The target is a bacterial DNA-binding protein.

Target sequence: MHLLDANVLITAHNLYYPIQRVPEFWDWLVHMGEIGALKIPVEILEEITEGSELAQWLKDGDNYDALKLDEDVNPALVQIVIEKYAPDLNDAEIIEVGRDPFLIAHALAHRLDRIVVTVEASKPSTKRANRRIPDVCNDLEVRWCNSFQMLTELNFRTGWRSAPDQSYLE

Starting minibinder sequence: MSKREKYLRRLLKHVKRLKKRYKRFAEYFGDKYRKNKDESSNLKKLSKVYKKRAIYLAFRIDRIEEELR

The predicted pose of the binder on its target:
């Protein structure tokens, strides 16, 4: 199961697949959510700004329900992830880290079955709250990939509903 | 029920669950800090952050409930 960071949806809408111009991608995303191939933790969905076009698209109950992962996560796992940033984060650093520890903790809870999807590039030289999702995942042996690798692994393509590789997933 | 009312009731259910989760996290981090103050300085700050997040969600719940009246 691929677990998506909110920025995967934000960059998809703003840069690559605007909802109004490429609805085929968003229909595919909903389908993959419905079959459980990808999900977004509800803590991560909380980051999407109310009133944005993406938030309006999620306001459709079928889209939100297809994509949400509404699971409790063990707070001990969240603490483990946060401590990979630093043992003594200050208030500004805790705000900067945001909800990323929830994304990683949901994957860590099912490490063999879940993969974090992020738009961040690995940068091992960064420290404390500036640490990148890939680098924190690596410290915890949590698998991760970028959004383009996700599309390849989940076999997205134009005409996906009629493609042989996609038809058996329906 | 109107489309907006259905949306607000779904949103209300979700925000209430998330508030309960954040309150549980605040309690977990606070209790663990009191049990072992040397374990991590992050615990006290995390407890405060999740208390504030739960309070923010309580305000959102109140606004949604007012709109549903």
């Amino acid at each position: 199961m691929h677990l998506l960071d909110a920025n995967v949806l934000i960059t998809a809408h703003n840069l690559y697949y605007p909802i109004q111009r490429v609805p085929e991608f968003w229909d595919w995303l909903v389908h993959m959510g419905e079959i459980g191939a990808l999900k977004i933790p509800v803590e991560i969905l909380e980051e999407i700004t109310e009133g944005s076009e993406l938030a309006q698209w999620l306001k459709d109950g079928d889209n939100y329900d297809a994509l949400k992962l509404d699971e409790d996560v063990n707070p001990a796992l969240v603490q483990i992830v946060i401590e990979k940033y630093a043992p003594d984060l200050n208030d500004a650093e805790i705000i900067e880290v945001g909800r990323d520890p929830f994304l990683i903790a949901h994957a860590l809870a099912h490490r063999l079955d879940r993969i974090v999807v992020t738009v961040e590039a690995s940068k091992p030289s960064t420290k404390r709250a500036n640490r990148r999702i890939p680098d924190v995942c690596n410290d915890l042996e949590v698998r991760w990939c970028n959004s383009f690798q996700m599309l390849t692994e989940l076999n997205f393509r134009t005409g996906w509903r009629s493609a042989p590789d996609q038809s058996y997933l329906e | 029920m109107s489309k907006r009312e259905k949306y607000l009731r779904r949103l209300l259910k979700h925000v209430k669950r998330l508030k309960k989760r954040y309150k549980r996290f605040a309690e977990y981090f606070g209790d663990k800090y009191r049990k072992n103050k040397d374990e991590s300085s992050n615990l006290k700050k995390l407890s405060k952050v999740y208390k504030k997040r739960a309070i923010y969600l309580a305000f959102r719940i109140d606004r949604i409930e007012e709109e549903l009246r």

All structures and mutation effects described here are computed predictions, not measurements.

## Candidate 1: L18N and Y28V

In the binder's first helix, L18 lies against target E46, and Y28 covers target P75 and A76. With L18N and Y28V, predicted binding is essentially unchanged from the reference, meaning the best design so far, here the starting one. N18 adds a hydrogen bond to E46, while V28 reaches only P75. Gain and loss may cancel, and neither mutation is kept.

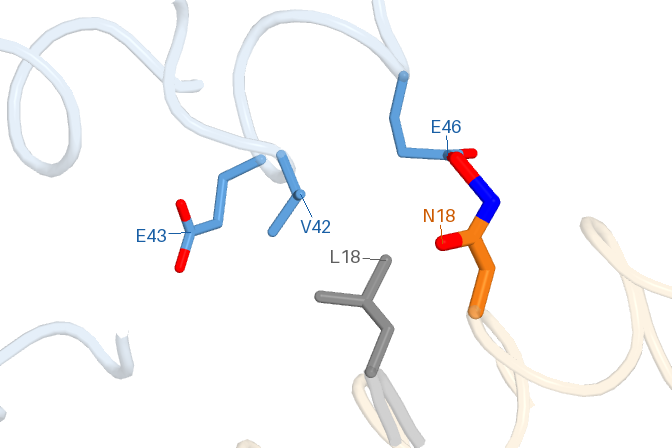
L18N beside target V42, E43 and E46, with the old side chain gray, the new one orange and target residues blue. Only one of the repeated predictions is pictured each time, with dashes for its possible hydrogen bonds; the text follows the consensus of the predictions, so the two can differ.

## Candidate 2: H14M and K32L

Also in helix 1, H14 rests on target Y64, and K32 hydrogen-bonds to target Q79. Carrying H14M and K32L, the binder is predicted to bind far less readily. No reliable bound arrangement emerges. Leucine cannot supply the hydrogen bond, but either mutation could be responsible.

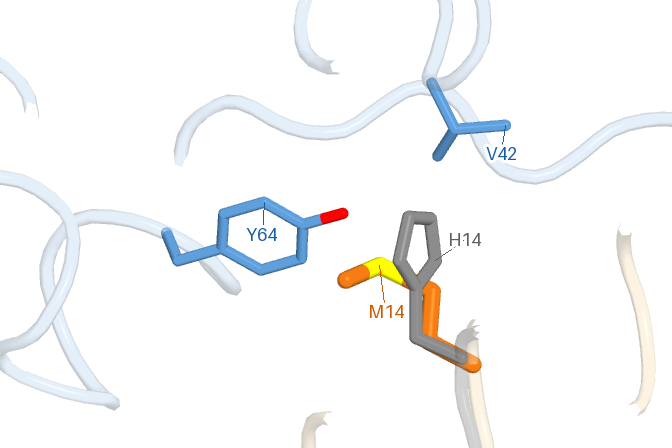
H14M, overlaid on the reference pose, near target V42 and Y64.

## Candidate 3: Y28V and S41R

Binder Y28 covers target P75 and A76, while S41, in helix 2, hydrogen-bonds to the backbone of target P87. If the binder acquires Y28V and S41R, the complex is expected to be much less stable. Its geometry becomes uncertain. Since candidate 1 tolerates Y28V, suspicion falls on the long arginine beside the target loop, although S41R is not tested alone.

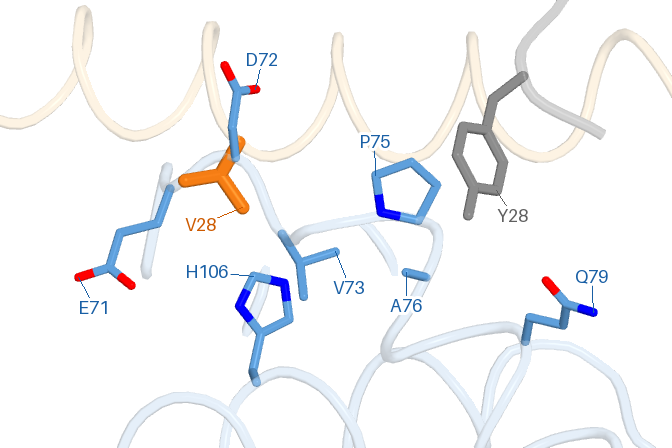
Y28V, overlaid on the reference pose, near target P75, A76 and Q79.

## Candidate 4: R10N, K32V and N42Y

In helix 1, R10 grazes the target around Y64, and K32 bonds to target Q79. In helix 2, N42 hydrogen-bonds to the target backbone from A86 to L89. For R10N, K32V and N42Y together, the prediction is a large regression. The binder cannot be placed with confidence, so lost hydrogen bonds and tyrosine's bulk are only possible causes.

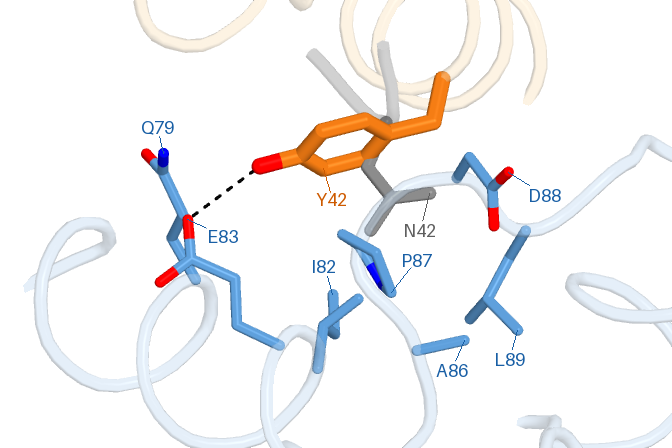
N42Y beside target A86, P87, D88 and L89.

## Candidate 5: L43Y

L43, in the binder's second helix, leans on target Q79. With L43Y, the binder is predicted to bind about as before. The tyrosine hydrogen-bonds to target Q79 and E83, but binder K32 and S40 lose their bonds to those same residues. Trading one partner for another probably brings little net gain, and the reference stands.

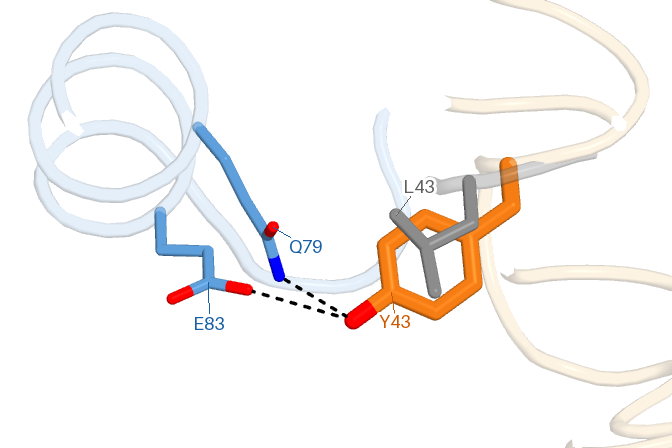
L43Y with target Q79 and E83.

## Candidate 6: F25Q

F25, in helix 1, sits in a hydrophobic patch formed by target V73, P75, V78 and F102. Assuming the binder acquires F25Q, the modelled complex is far less stable. No dependable pose remains. This single mutation isolates the position: a polar amide is probably a poor cover for a patch with few hydrogen-bonding partners to replace water.

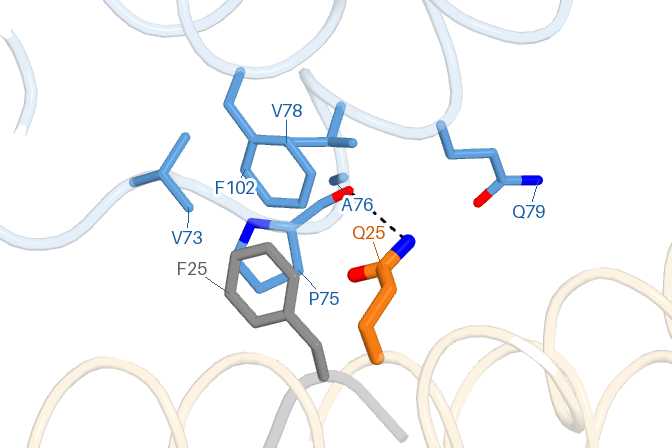
F25Q among target V73, P75, V78 and F102.

## Candidate 7: H14Y

Binder H14 contacts target Y64 from helix 1. For H14Y, the computed result is no real change from the reference. The tyrosine keeps that contact, reaches target K68 and hydrogen-bonds to target D65. A larger ring appears to fit, but the added contacts bring no evident benefit, and the mutation is set aside.

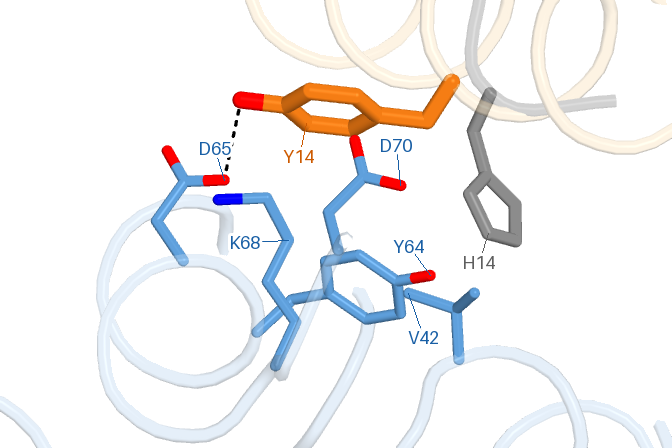
H14Y near target Y64, D65 and K68.

## Candidate 8: R17K and N42L

R17, in helix 1, forms a salt bridge with target D70, and binder N42 bonds to the backbone of the target's A86–L89 loop. Bearing R17K and N42L, the binder is predicted to bind more readily, and it becomes the reference.

K17 preserves the salt bridge. L42 gives up the backbone bonds and settles against target I94, as does binder L46. Burying nonpolar surface may be worth more than hydrogen bonds that water could also supply, though the two mutations cannot be credited separately.

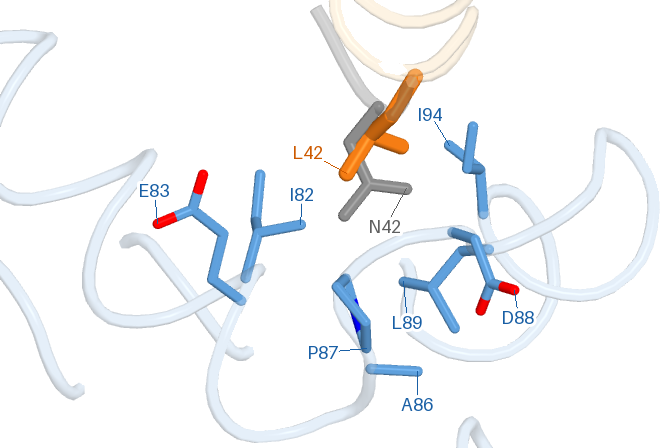
N42L with target I94 and the A86–L89 loop.

## Candidate 9: K17G and L43G

Binder K17 pairs with target D70, while L43 now only brushes target Q79. Should the binder acquire K17G and L43G, the complex is expected to be much less stable. Neither glycine holds a lasting contact with the target. The lost salt bridge may matter, and glycine's flexibility may also loosen both helices.

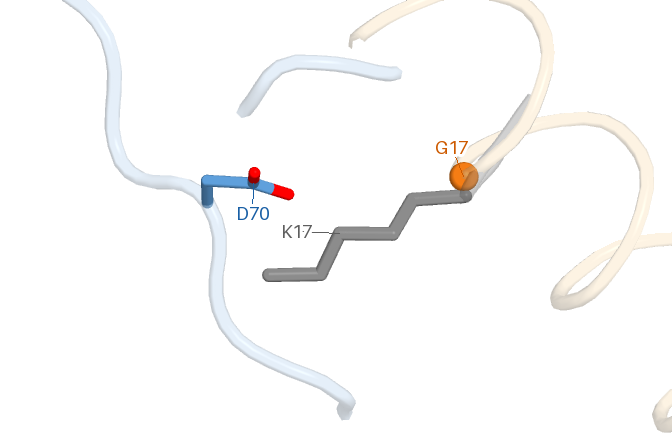
K17G opposite target D70.

## Candidate 10: Y28I and K32L

In helix 1, Y28 lies over target P75 and A76, and K32 bonds to target Q79. Y28I with K32L gives a large predicted regression, with no trustworthy pose to inspect. Both replacements remove polar groups near Q79, a plausible cost. K32L also appears in candidate 2, but is not isolated in either.

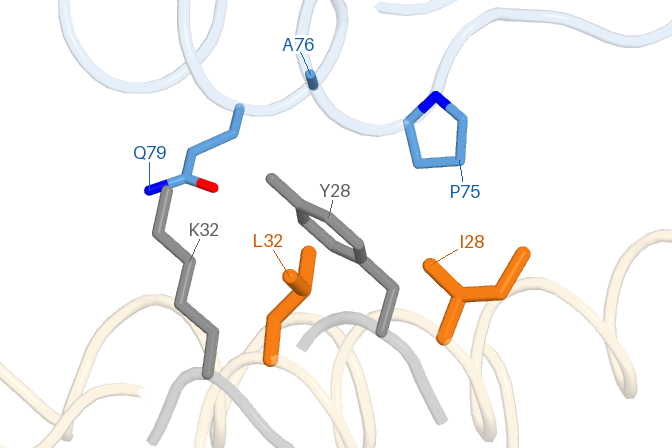
Y28I and K32L near target P75, A76 and Q79.

## Candidate 11: R4W, Y28E and R53L

In helix 1, R4 lies near target K59, and Y28 covers target P75 and A76. In helix 2, R53 bonds to the backbone of target G98, close to target R99. With R4W, Y28E and R53L, the binder is predicted to bind far less readily. Its placement is unresolved. Any relief from removing like-charge pairings seems outweighed, perhaps by putting a carboxylate where a ring covered nonpolar surface.

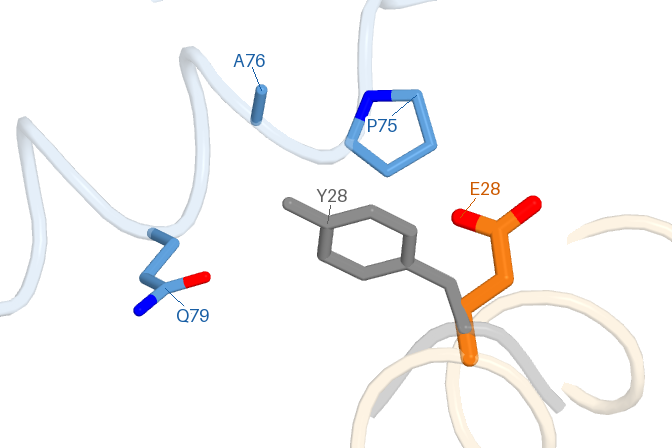
Y28E beside target P75, A76 and Q79.

## Candidate 12: V49H

V49, in helix 2, touches target I94. If the binder acquires V49H, the modelled complex is more stable, so the mutation joins the reference. Histidine keeps the I94 contact, while nearby binder K45 meets target N90 and binder K48 forms a salt bridge with target D91. The benefit may come from better seating of this stretch of helix.

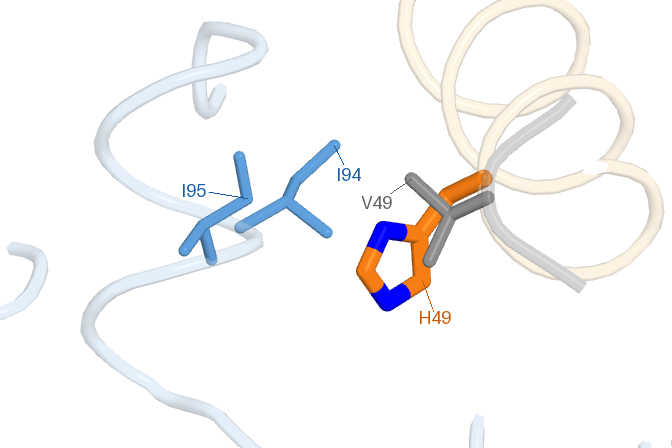
V49H against target I94 and I95.

## Candidate 13: H14R, F25V and L43Y

Binder H14 touches target V42 and hydrogen-bonds to target Y64, F25 fills the hydrophobic patch, and L43 grazes target Q79. For H14R, F25V and L43Y, the prediction is an improvement on the reference, and all three are carried forward.

R14 stays against Y64 and adds a salt bridge to target D65. Y43 hydrogen-bonds to target Q79 and E83, and binder Y28 also bonds to Q79. V25 retains target P75 and F102, suggesting that a smaller side chain can serve here if it is nonpolar. The new polar contacts may explain the gain, but L43Y alone is neutral in candidate 5, and no single mutation can claim it.

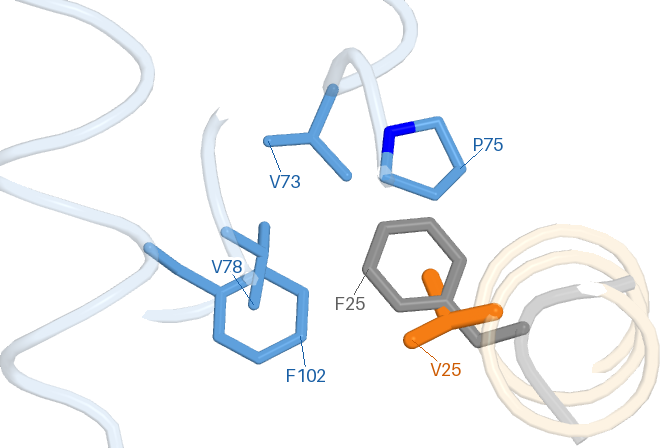
F25V among target V73, P75, V78 and F102.

## Candidate 14: Y28R, H49R and Y50F

Binder Y28 engages target P75, A76 and Q79. In helix 2, H49 contacts target I94 and I95, and Y50 meets target F102. Given Y28R, H49R and Y50F, the binder is expected to bind much less readily.

It adopts a different pose, with R28 paired to target D72, R49 to target E83, and F50 against target P75 and V78. The new salt bridges apparently do not compensate for leaving the earlier packing.

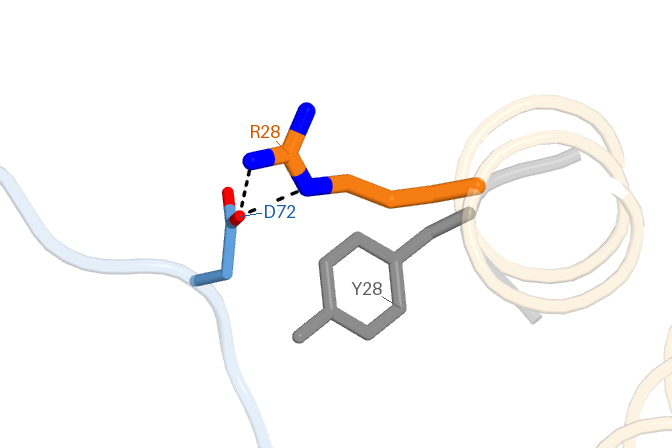
Y28R near target D72, with the old binder overlaid on the new pose.

## Candidate 15: V25M, S41G and Y56K

Binder V25 touches target P75 and F102, whereas S41 and Y56, in helix 2, have no persistent target contact in this reference. Assuming V25M, S41G and Y56K, the computed complex is about as stable as before, and none is kept. M25 also reaches target V78, supporting the idea that the patch accepts several nonpolar shapes.

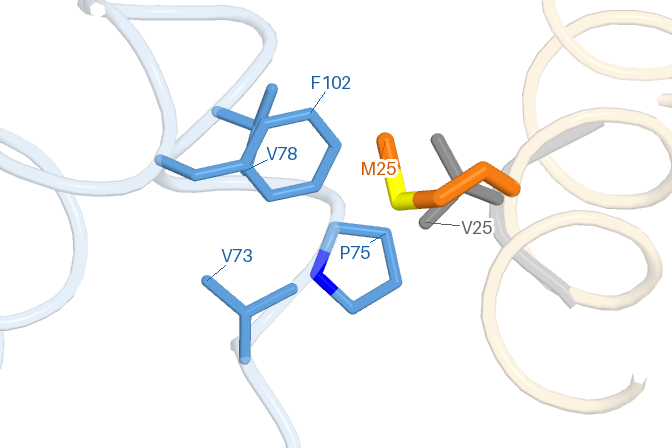
V25M with target V73, P75, V78 and F102.

## Candidate 16: F29N and H49Y

F29, in helix 1, rests on target V78 and Q79, and binder H49 on target I94 and I95. F29N with H49Y produces a large predicted regression. Y49 keeps both isoleucine contacts, but N29 scarcely reaches Q79 and no longer covers V78. Loss of the ring at position 29 is the likelier cause, though it is not isolated.

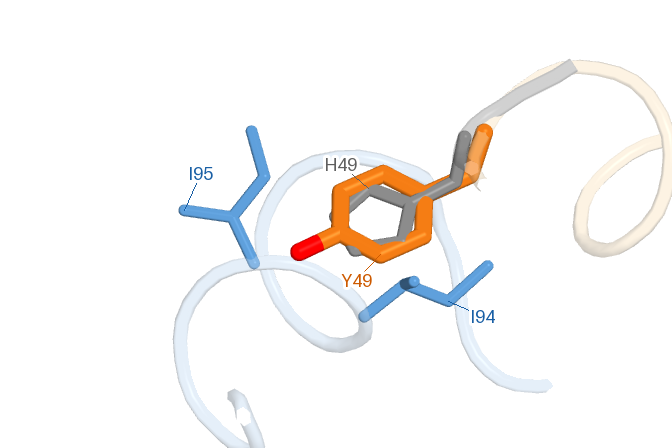
H49Y against target I94 and I95.

## Candidate 17: K17T, R24W and F29Y

Along helix 1, K17 pairs with target D70, R24 skims target D72, V73 and P75, and F29 lies on target V78 and Q79. Carrying K17T, R24W and F29Y, the binder is predicted to bind far less readily. No convincing complex forms to show why. Threonine cannot maintain the salt bridge, and the larger aromatics may crowd the interface.

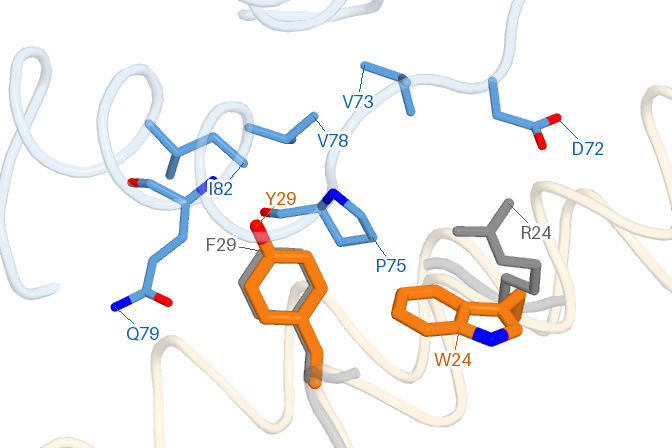
F29Y and R24W, overlaid on the reference pose, near target D72, P75, V78 and Q79.

## Candidate 18: K45Y

K45, in helix 2, lies along target N90, D91 and I94. If the binder acquires K45Y, the complex is expected to be about as stable as before, so lysine stays. Tyrosine touches the same residues, suggesting that a positive charge is not essential here.

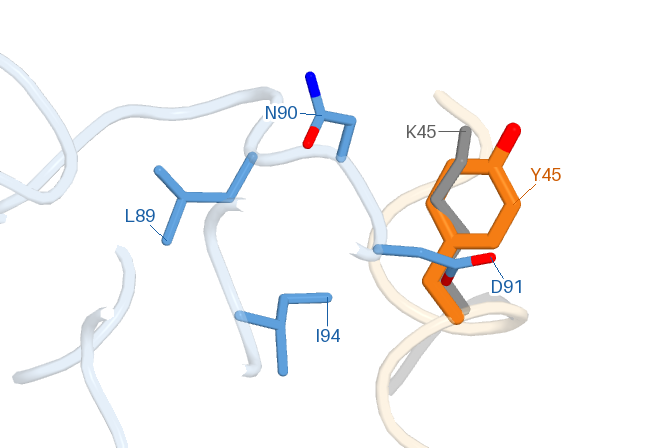
K45Y beside target N90, D91 and I94.

## Candidate 19: K45R

Binder K45 again starts against target N90, D91 and I94. For K45R, the prediction is no appreciable change, and the reference stands. Arginine hydrogen-bonds to the backbone of target D88 and L89 but leaves I94, which may amount to an even exchange.

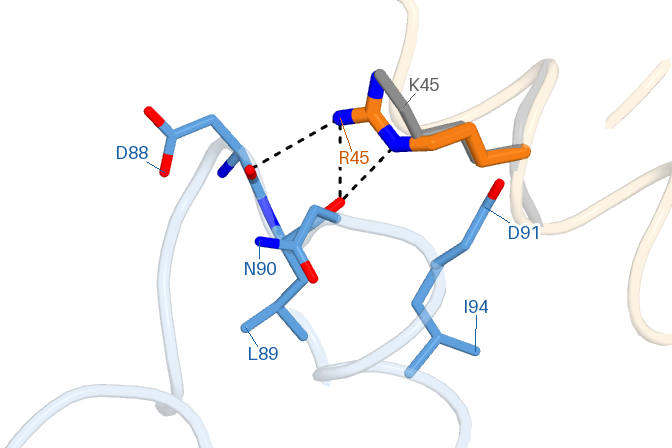
K45R with target D88, L89, N90, D91 and I94.

## What the predictions favor

The best design is candidate 13, which carries H14R, R17K, F25V, N42L, L43Y and V49H and is predicted to bind far better than the starting design.

Final sequence: MSKREKYLRRLLKRVKKLKKRYKRVAEYFGDKYRKNKDESSLYKKLSKHYKKRAIYLAFRIDRIEEELR

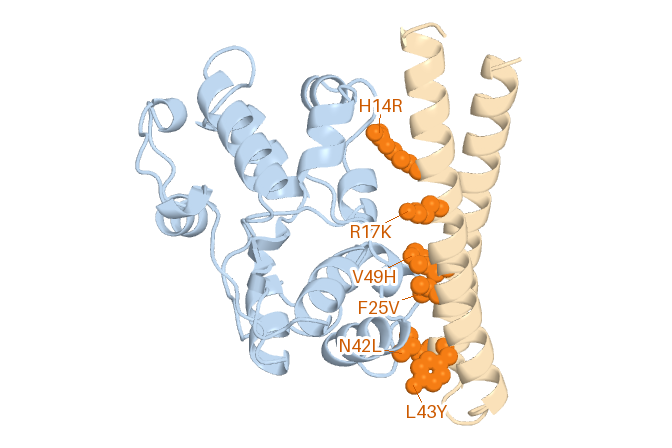
The final complex, with the target pale blue, the binder pale orange and side chains that differ from the start shown as orange spheres.

On binder helix 1, the predictions favor positive side chains facing the target's acidic stretch: R14 at D65, K17 at D70, and R21 at D70 and D72. Position 25 calls for a nonpolar residue against target P75 and F102, with phenylalanine, valine and methionine all accommodated. Aromatic Y28 and F29 extend this packing over target A76, V78 and Q79, although the evidence for them comes from combined mutations.

On binder helix 2, the favored design places L42 against target P87 and L89, L46 against I82 and I94, H49 against I94 and I95, and Y50 against F102. Binder Y43 supplies hydrogen bonds to target Q79 and E83, while position 45 accepts lysine, arginine or tyrosine.

The clearest thing to avoid is a polar residue such as glutamine at binder position 25. With less certainty, the predictions also disfavor charge at 28, a small polar residue at 29, aliphatic replacements at 32, and glycines at 17 and 43 together. They favor preserving the nonpolar packing, since extra hydrogen bonds or salt bridges alone do not reliably improve predicted binding.